Designing a minibinder against a mobile element protein

A protein surface that mixes acids, bases and exposed leucines poses an awkward chemical problem: a partner must cover the nonpolar patches while accommodating charges of both signs close by. The site considered here, on a mobile element protein from Gammaproteobacteria, was of this kind. All structures and outcomes were computed, so each change in binding is a prediction rather than a measurement.

Target sequence: MVSLRYREKFRRALYCLAVGEGDVRDRLRGAYNQIRLLRDDEVPQGIRLEWLSILEELTRHGALIQSGVILKDALNHTLSRMRNKTARKIAERIYRIAIDLQ

Starting minibinder, 91 residues: MSREEKIRKVLEILEEAARRAIEELQEQGVAVNEALAMRVLRVLVEEAVEQYGDLPLEEIARITMEQFARFLEEQIEITLEELEEEEEEEQ

The two are predicted to dock like this:
């Protein structure tokens, strides 16, 4: 089977979640940075909606901007408001995609 | 009409209404990343064109907008859960 870029990015995201430093929110940062690099047309149609939903949920609060200055980007702002319980649920969704791709 | 042309035309029908719906939710305090929500809309259009491509474009758009409304309802539920969790910890 030919290795495809989307499989590799999800595999690397899973690695970040499993062996990354910090709590699950810190590890989600690494995972997000891997899977956000994919173009929409690279992601199989069967997982594309879930992939985009995960990206949206991880950035849903947008950047923190005060007086025209970006204090936190969208990911860090959203993670700063997120409980570890919620972060674990998102990590599980990334894990499920990564496992199904194998 | 090609699949890609159908997708583009359905998106043209929906884009303004979808953006208005997102902006209205944001004004009500619902956290939604508009750029990614619009990419979700494109995926829903692609799925609807694949499943219902024999229907008129306006009917495909109506079906898609119903699916997008369910996506937006999920964003509302996430916001409500966040607010409930904050209230529980303050007590």
């Amino acid at each position: 089977m030919v290795s495809l870029r989307y499989r590799e990015k999800f595999r690397r995201a899973l690695y970040c979640l499993a062996v990354g430093e910090g709590d699950v929110r810190d590890r989600l940062r690494g995972a997000y940075n891997q899977i956000r690099l994919l173009r929409d047309d690279e992601v199989p149609q069967g997982i594309r909606l879930e992939w985009l939903s995960i990206l949206e949920e991880l950035t849903r609060h947008g950047a923190l901007i005060q007086s025209g200055v970006i204090l936190k980007d969208a990911l860090n702002h959203t993670l700063s408001r997120m409980r570890n319980k919620t972060a674990r649920k998102i990590a599980e969704r990334i894990y499920r995609i990564a496992i199904d791709l194998q | 009409m090609s699949r890609e042309e159908k997708i583009r035309k359905v998106l043209e029908i929906l884009e303004e209404a979808a953006r208005r719906a997102i902006e209205e939710l944001q004004e009500q305090g619902v956290a939604v990343n508009e750029a990614l929500a619009m990419r979700v809309l494109r995926v829903l259009v692609e799925e609807a064109v694949e499943q219902y491509g024999d229907l008129p474009l306006e009917e495909i758009a109506r079906i898609t907008m119903e699916q997008f409304a369910r996506f937006l309802e999920e964003q509302i539920e996430i916001t409500l859960e966040e607010l409930e969790e904050e209230e529980e910890e303050e007590q």

The binder's second helix lay against target Leu49, Leu52 and Leu55, and the loop before it met target Glu56, Thr59, Arg60 and His61. Its third helix ran from target Glu56 and Glu57 past Arg60 to Arg83. Each variant was made by mutating the best design so far and was compared with that design.

1. Alanine in place of Val43, together with aspartate in place of Glu85, was predicted to improve binding. In the second helix, valine had rested against target Arg48 and Leu49, whereas alanine touched only Leu49. In the third, the shorter acid kept the packing and backbone hydrogen bond with target Arg83. New hydrogen bonds joined binder Arg3 to target Gln45, and the backbone of binder Val32 to that of target Arg60. Neither mutation could be credited alone, and both were carried forward.

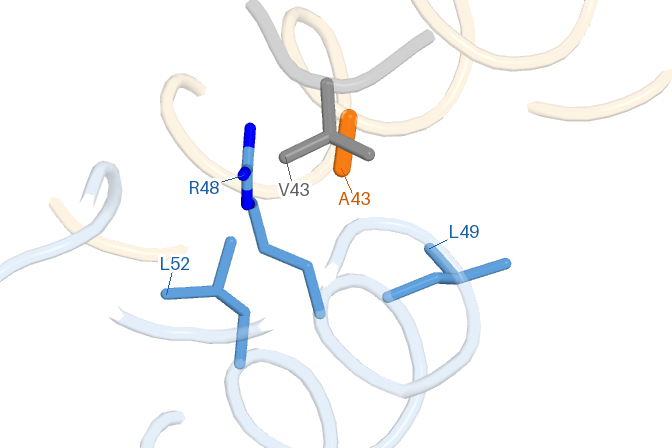
Alanine (orange) in place of Val43 (gray), with target Arg48, Leu49 and Leu52 in blue. Only one of the repeated predictions is pictured each time, with dashes for its possible hydrogen bonds; the text counts only contacts that most of the models share.

2. Proline in place of Ala37 and serine in place of Glu89 gave a large predicted loss. Proline pressed on target Glu56, which alanine had only grazed, and binder Asn33 stopped packing there. Serine gave up the glutamate's salt bridge to target Arg83. The rigid proline may have disturbed the start of the second helix, but the two effects were not separated.

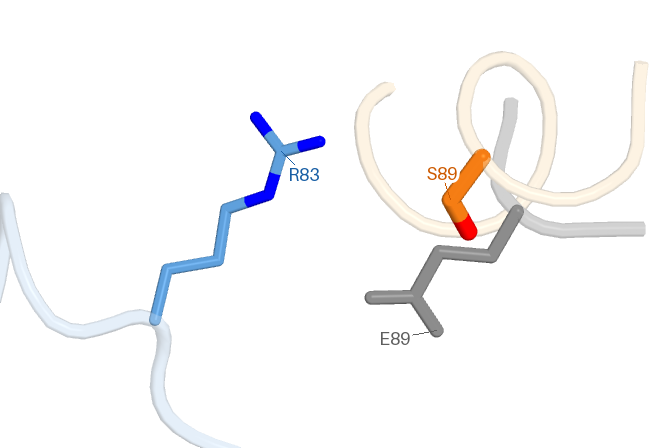
Serine in place of Glu89, with target Arg83.

3. With glutamine in place of Glu47 and methionine in place of Glu82, the variant was a much poorer predicted binder. Position 47 remained at the margin of the interface. Glu82, in the third helix, had formed a salt bridge with target Arg60 and a hydrogen bond with target His61, and nonpolar methionine made neither. This was the likelier cause, although the paired mutations left it unproven.

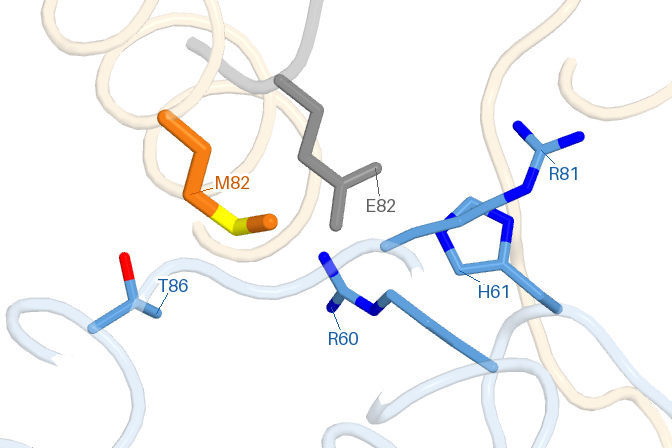
Methionine in place of Glu82, with target Arg60, His61, Arg81 and Thr86.

4. Leucine in place of Glu89 left predicted binding about the same. The packing and salt bridge with target Arg83 dwindled to a glancing contact, so this ion pair near the binder's C terminus appeared dispensable. By inference, proline became the stronger suspect in variant 2. Glu89 was retained.

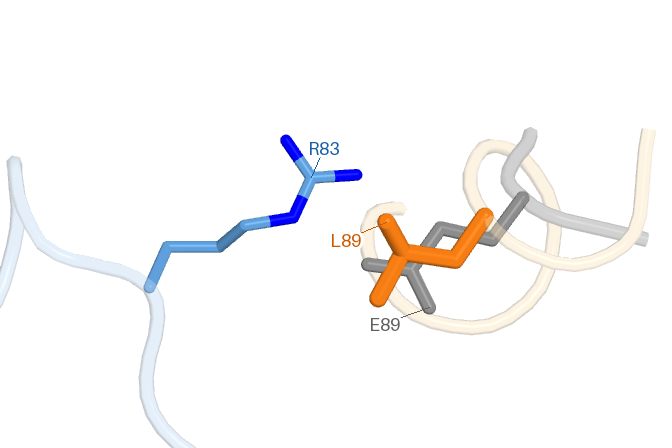
Leucine in place of Glu89, with target Arg83.

5. Histidine in place of Asn33 was predicted to impair binding severely. Like asparagine, it made a backbone hydrogen bond to target Glu56 and a hydrogen bond to target Thr59, and it added packing on Thr59. Elsewhere, binder Glu74 came close to the like charge of target Glu57. The ring may have suited this loop poorly, but the largely preserved contacts did not explain so great a loss.

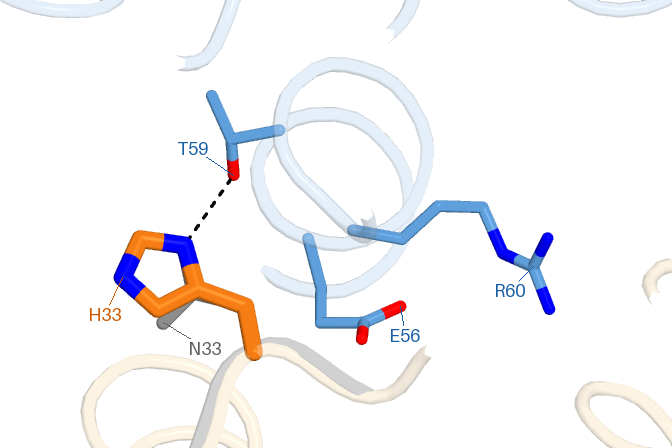
Histidine in place of Asn33, with target Glu56, Thr59 and Arg60.

6. Asparagine in place of Asp85 made no appreciable difference to predicted binding. The neutral amide still lay against target Arg83, although the backbone hydrogen bond disappeared. A negative charge therefore seemed unnecessary at this point on the third helix. The best design so far kept its aspartate.

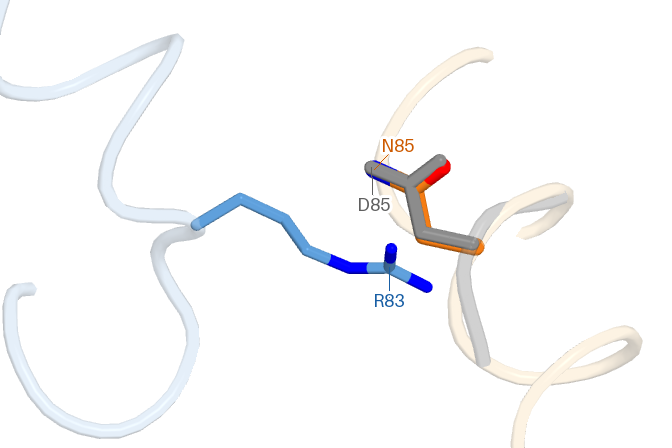
Asparagine in place of Asp85, with target Arg83.

7. Methionine in place of Gln75 brought neither a predicted gain nor a loss. Glutamine, in the third helix, had only brushed target Glu56 and Arg60. Methionine settled against target Glu57, and binder Glu74 again approached that acid. A nonpolar side chain presumably had little to offer such charged neighbours, and it was not adopted.

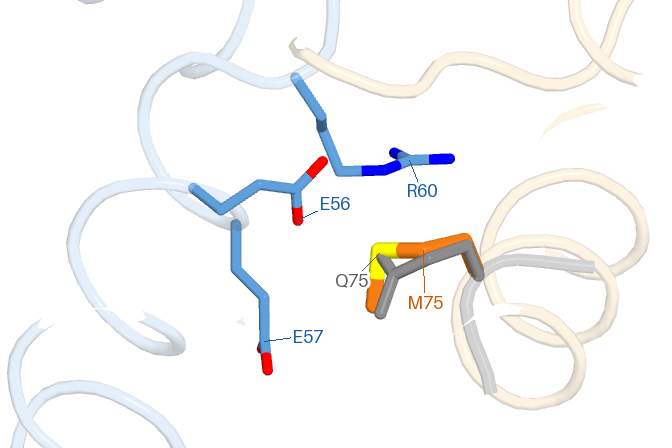
Methionine in place of Gln75, with target Glu56, Glu57 and Arg60.

8. Arginine in place of Glu82 produced a far poorer predicted binder. Reversing the charge removed the bonds to target Arg60 and His61 and set a cation beside target Arg81. More distant contacts also went, including the backbone bond between binder Val32 and target Arg60. Together with variant 3, this suggested that the basic patch called for an acid at binder position 82.

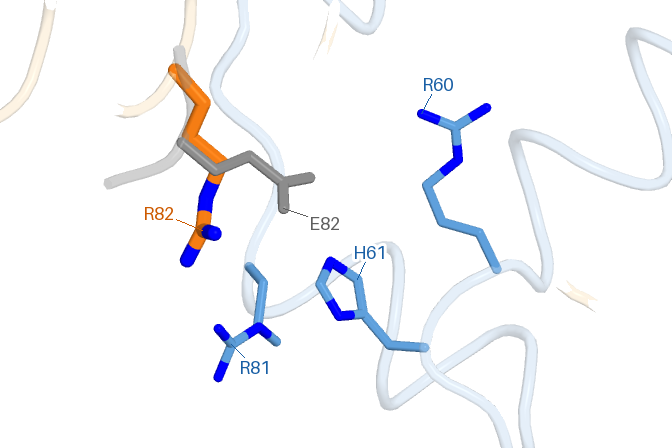
Arginine in place of Glu82, with target Arg60, His61 and Arg81.

9. Leucine in place of Asn33 caused a large predicted loss. It kept the backbone bond to target Glu56 and leaned on target Thr59 and Arg60, but its hydrocarbon side chain could not hydrogen-bond to the threonine. Neighbouring binder Val32 also lost its backbone bond to target Arg60. Since histidine had fared badly too, the loop probably needed both the polarity and the shape of asparagine.

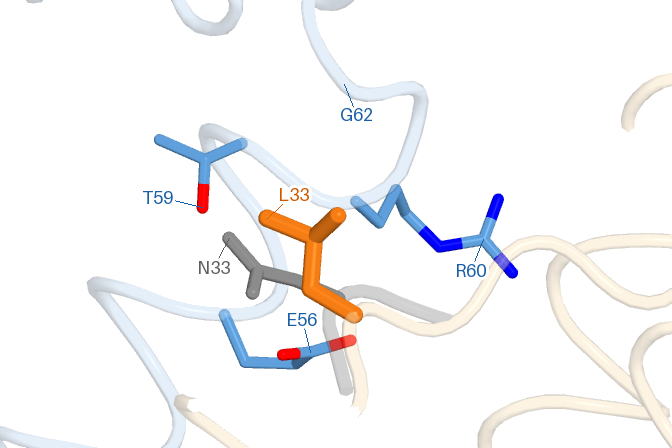
Leucine in place of Asn33, with target Glu56, Thr59, Arg60 and Gly62.

10. With threonine in place of Ala43, predicted binding was essentially unchanged. The branched side chain reached target Arg48 as well as Leu49, as valine once had, while binder Arg3 lost its hydrogen bond to target Gln45. These changes may have offset each other. Alanine stayed.

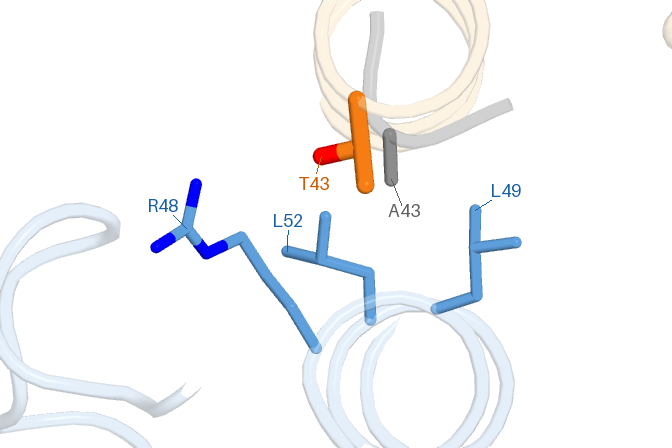
Threonine in place of Ala43, with target Arg48, Leu49 and Leu52.

11. Aspartate in place of Glu89 was predicted to bind about equally well. The shorter acid preserved the salt bridge to target Arg83 but no longer packed against it. Glutamate, aspartate and leucine had thus proved nearly interchangeable here, and the mutation was not carried forward.

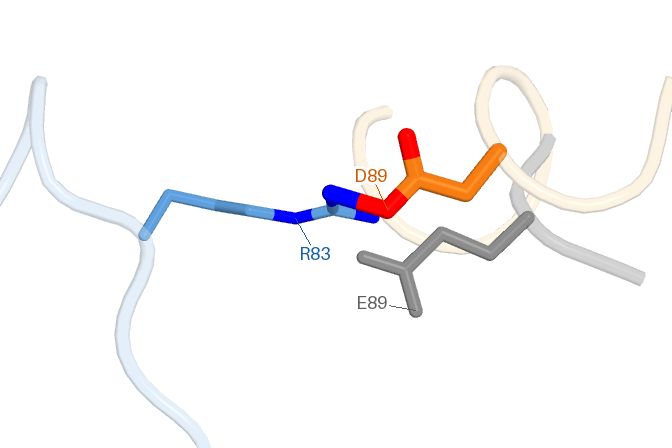
Aspartate in place of Glu89, with target Arg83.

12. Lysine in place of Leu36 was predicted to impair binding greatly. Both side chains lay against target Leu55 and Glu56, so the contacts alone showed no clear defect. Lysine, however, formed no salt bridge with the glutamate. A plausible reading was that its charge was partly withdrawn from water without compensation, where the second helix had previously offered a nonpolar surface.

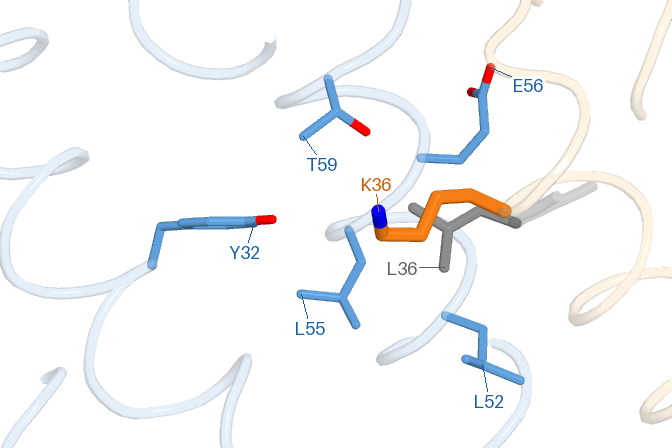
Lysine in place of Leu36, with target Tyr32, Leu52, Leu55, Glu56 and Thr59.

13. Aspartate in place of Arg3, combined with glutamine in place of Leu36, made a poorer predicted binder. The first helix lost its hydrogen bond to target Gln45, and glutamine touched target Glu56 but no longer Leu55. Extra contacts from binder Asn33 to target Thr59 and Arg60 did not make up the difference. The result fitted a nonpolar preference at position 36, although either mutation could have contributed.

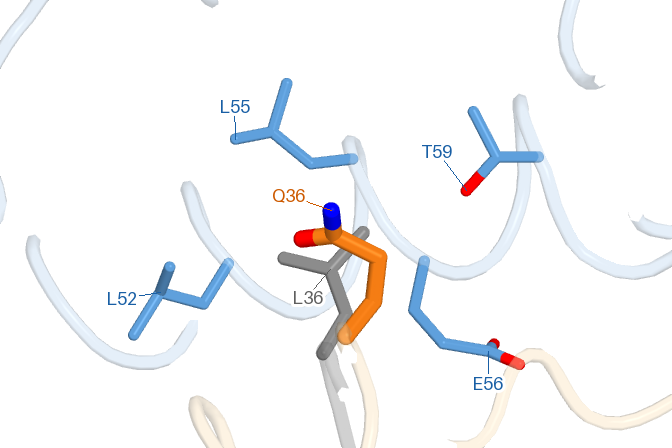
Glutamine in place of Leu36, with target Leu52, Leu55, Glu56 and Thr59.

14. Glutamate in place of Ala37 led to a steep predicted loss. Where alanine had scarcely reached target Glu56, the new side chain brought one acid up against another. The binder's loop also lost the contact from Ala31 to target His61 and the backbone bond from Val32 to target Arg60. Repulsion probably unsettled this part of the interface.

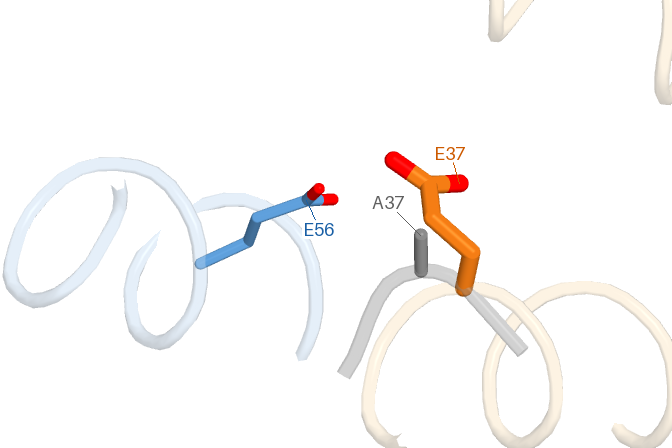
Glutamate in place of Ala37, with target Glu56.

15. Leucine in place of Ile78 yielded a predicted gain. Isoleucine, in the third helix, had touched target Glu57 and Arg60. Leucine packed only on Arg60, and binder Gln75 gained a hydrogen bond to that arginine. Moving the branch point away from the backbone may have eased the fit, and leucine generally favors helices more than isoleucine does. This variant became the best design so far.

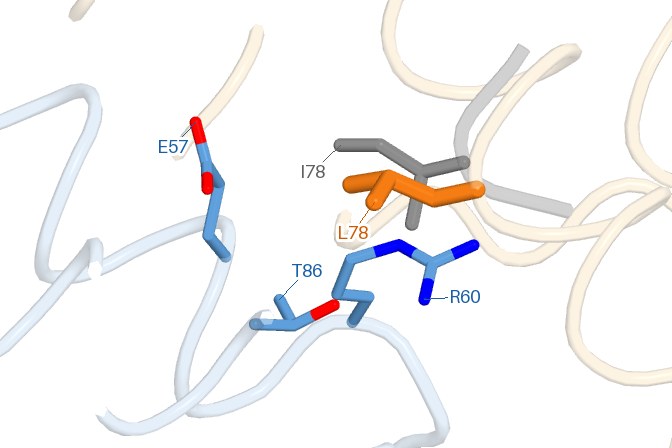
Leucine in place of Ile78, with target Glu57, Arg60 and Thr86.

16. Threonine in place of Ala31 and serine in place of Asn33 were together predicted to impair binding severely. The original loop residues had made backbone hydrogen bonds to target Arg60 and Glu56, respectively, and Asn33 had also bonded to target Thr59. The variant could not be placed reliably on the target, so its contacts were unknown and neither mutation could be singled out.

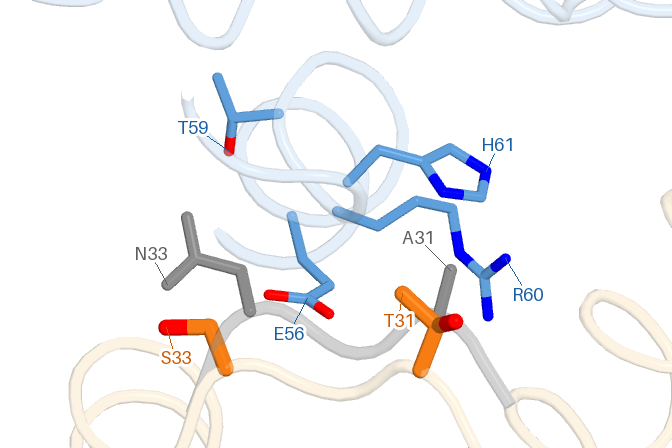
Threonine in place of Ala31 and serine in place of Asn33, with target Glu56, Thr59, Arg60 and His61.

17. Arginine in place of Gln75 gave a better predicted binder. Glutamine's hydrogen bonds to target Arg60 were exchanged for salt bridges to target Glu56 and Glu57 and hydrogen bonds to the side chain and backbone of target Ser53. These apparently outweighed the nearby positive charge of Arg60. The guanidinium group could engage both acids, which the methionine of variant 7 could not, and the mutation was kept.

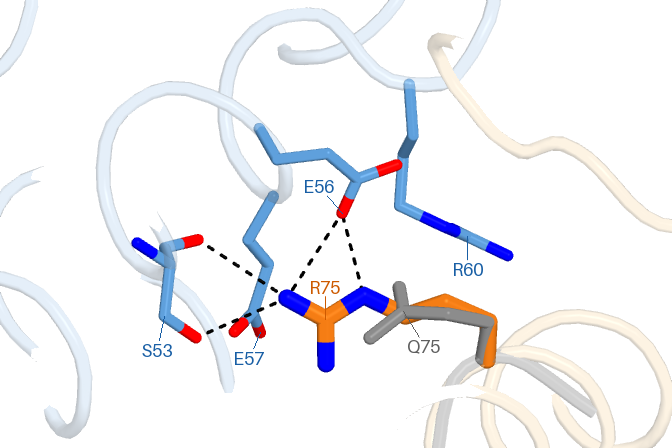
Arginine in place of Gln75, with target Ser53, Glu56, Glu57 and Arg60.

Variant 17 was the best design overall. It differed from the starting design by Ala43, Arg75, Leu78 and Asp85, and was a far better predicted binder.

Final sequence: MSREEKIRKVLEILEEAARRAIEELQEQGVAVNEALAMRVLRALVEEAVEQYGDLPLEEIARITMEQFARFLEERIELTLEELEDEEEEEQ

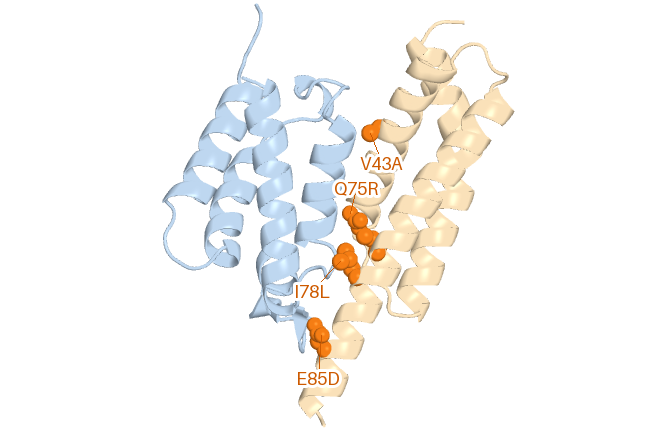
The final complex, with the target in pale blue, the binder in pale orange and the side chains that differ from the start as orange spheres.

Against this target, the predictions favored charges matched to their immediate neighbours. On the binder's third helix, that meant arginine at position 75 facing target Glu56 and Glu57, and glutamate at 82 facing target Arg60 and His61, with leucine at 78 packed between them. In the loop, they favored asparagine at 33, bonded to target Glu56 and Thr59. On the second helix, they favored nonpolar leucine at 36 against target Leu55 and a small alanine at 37, while alanine or threonine served at 43 beside target Leu49. Binder positions 85 and 89, near target Arg83, each tolerated the loss of their charge.

The predictions argued against an acid at binder position 37, a base at 36 or 82, and histidine or leucine at 33. Proline at 37, glutamine at 36, methionine at 82 and the threonine and serine pair in the loop were also suspect, though each mutation was tried only in combination.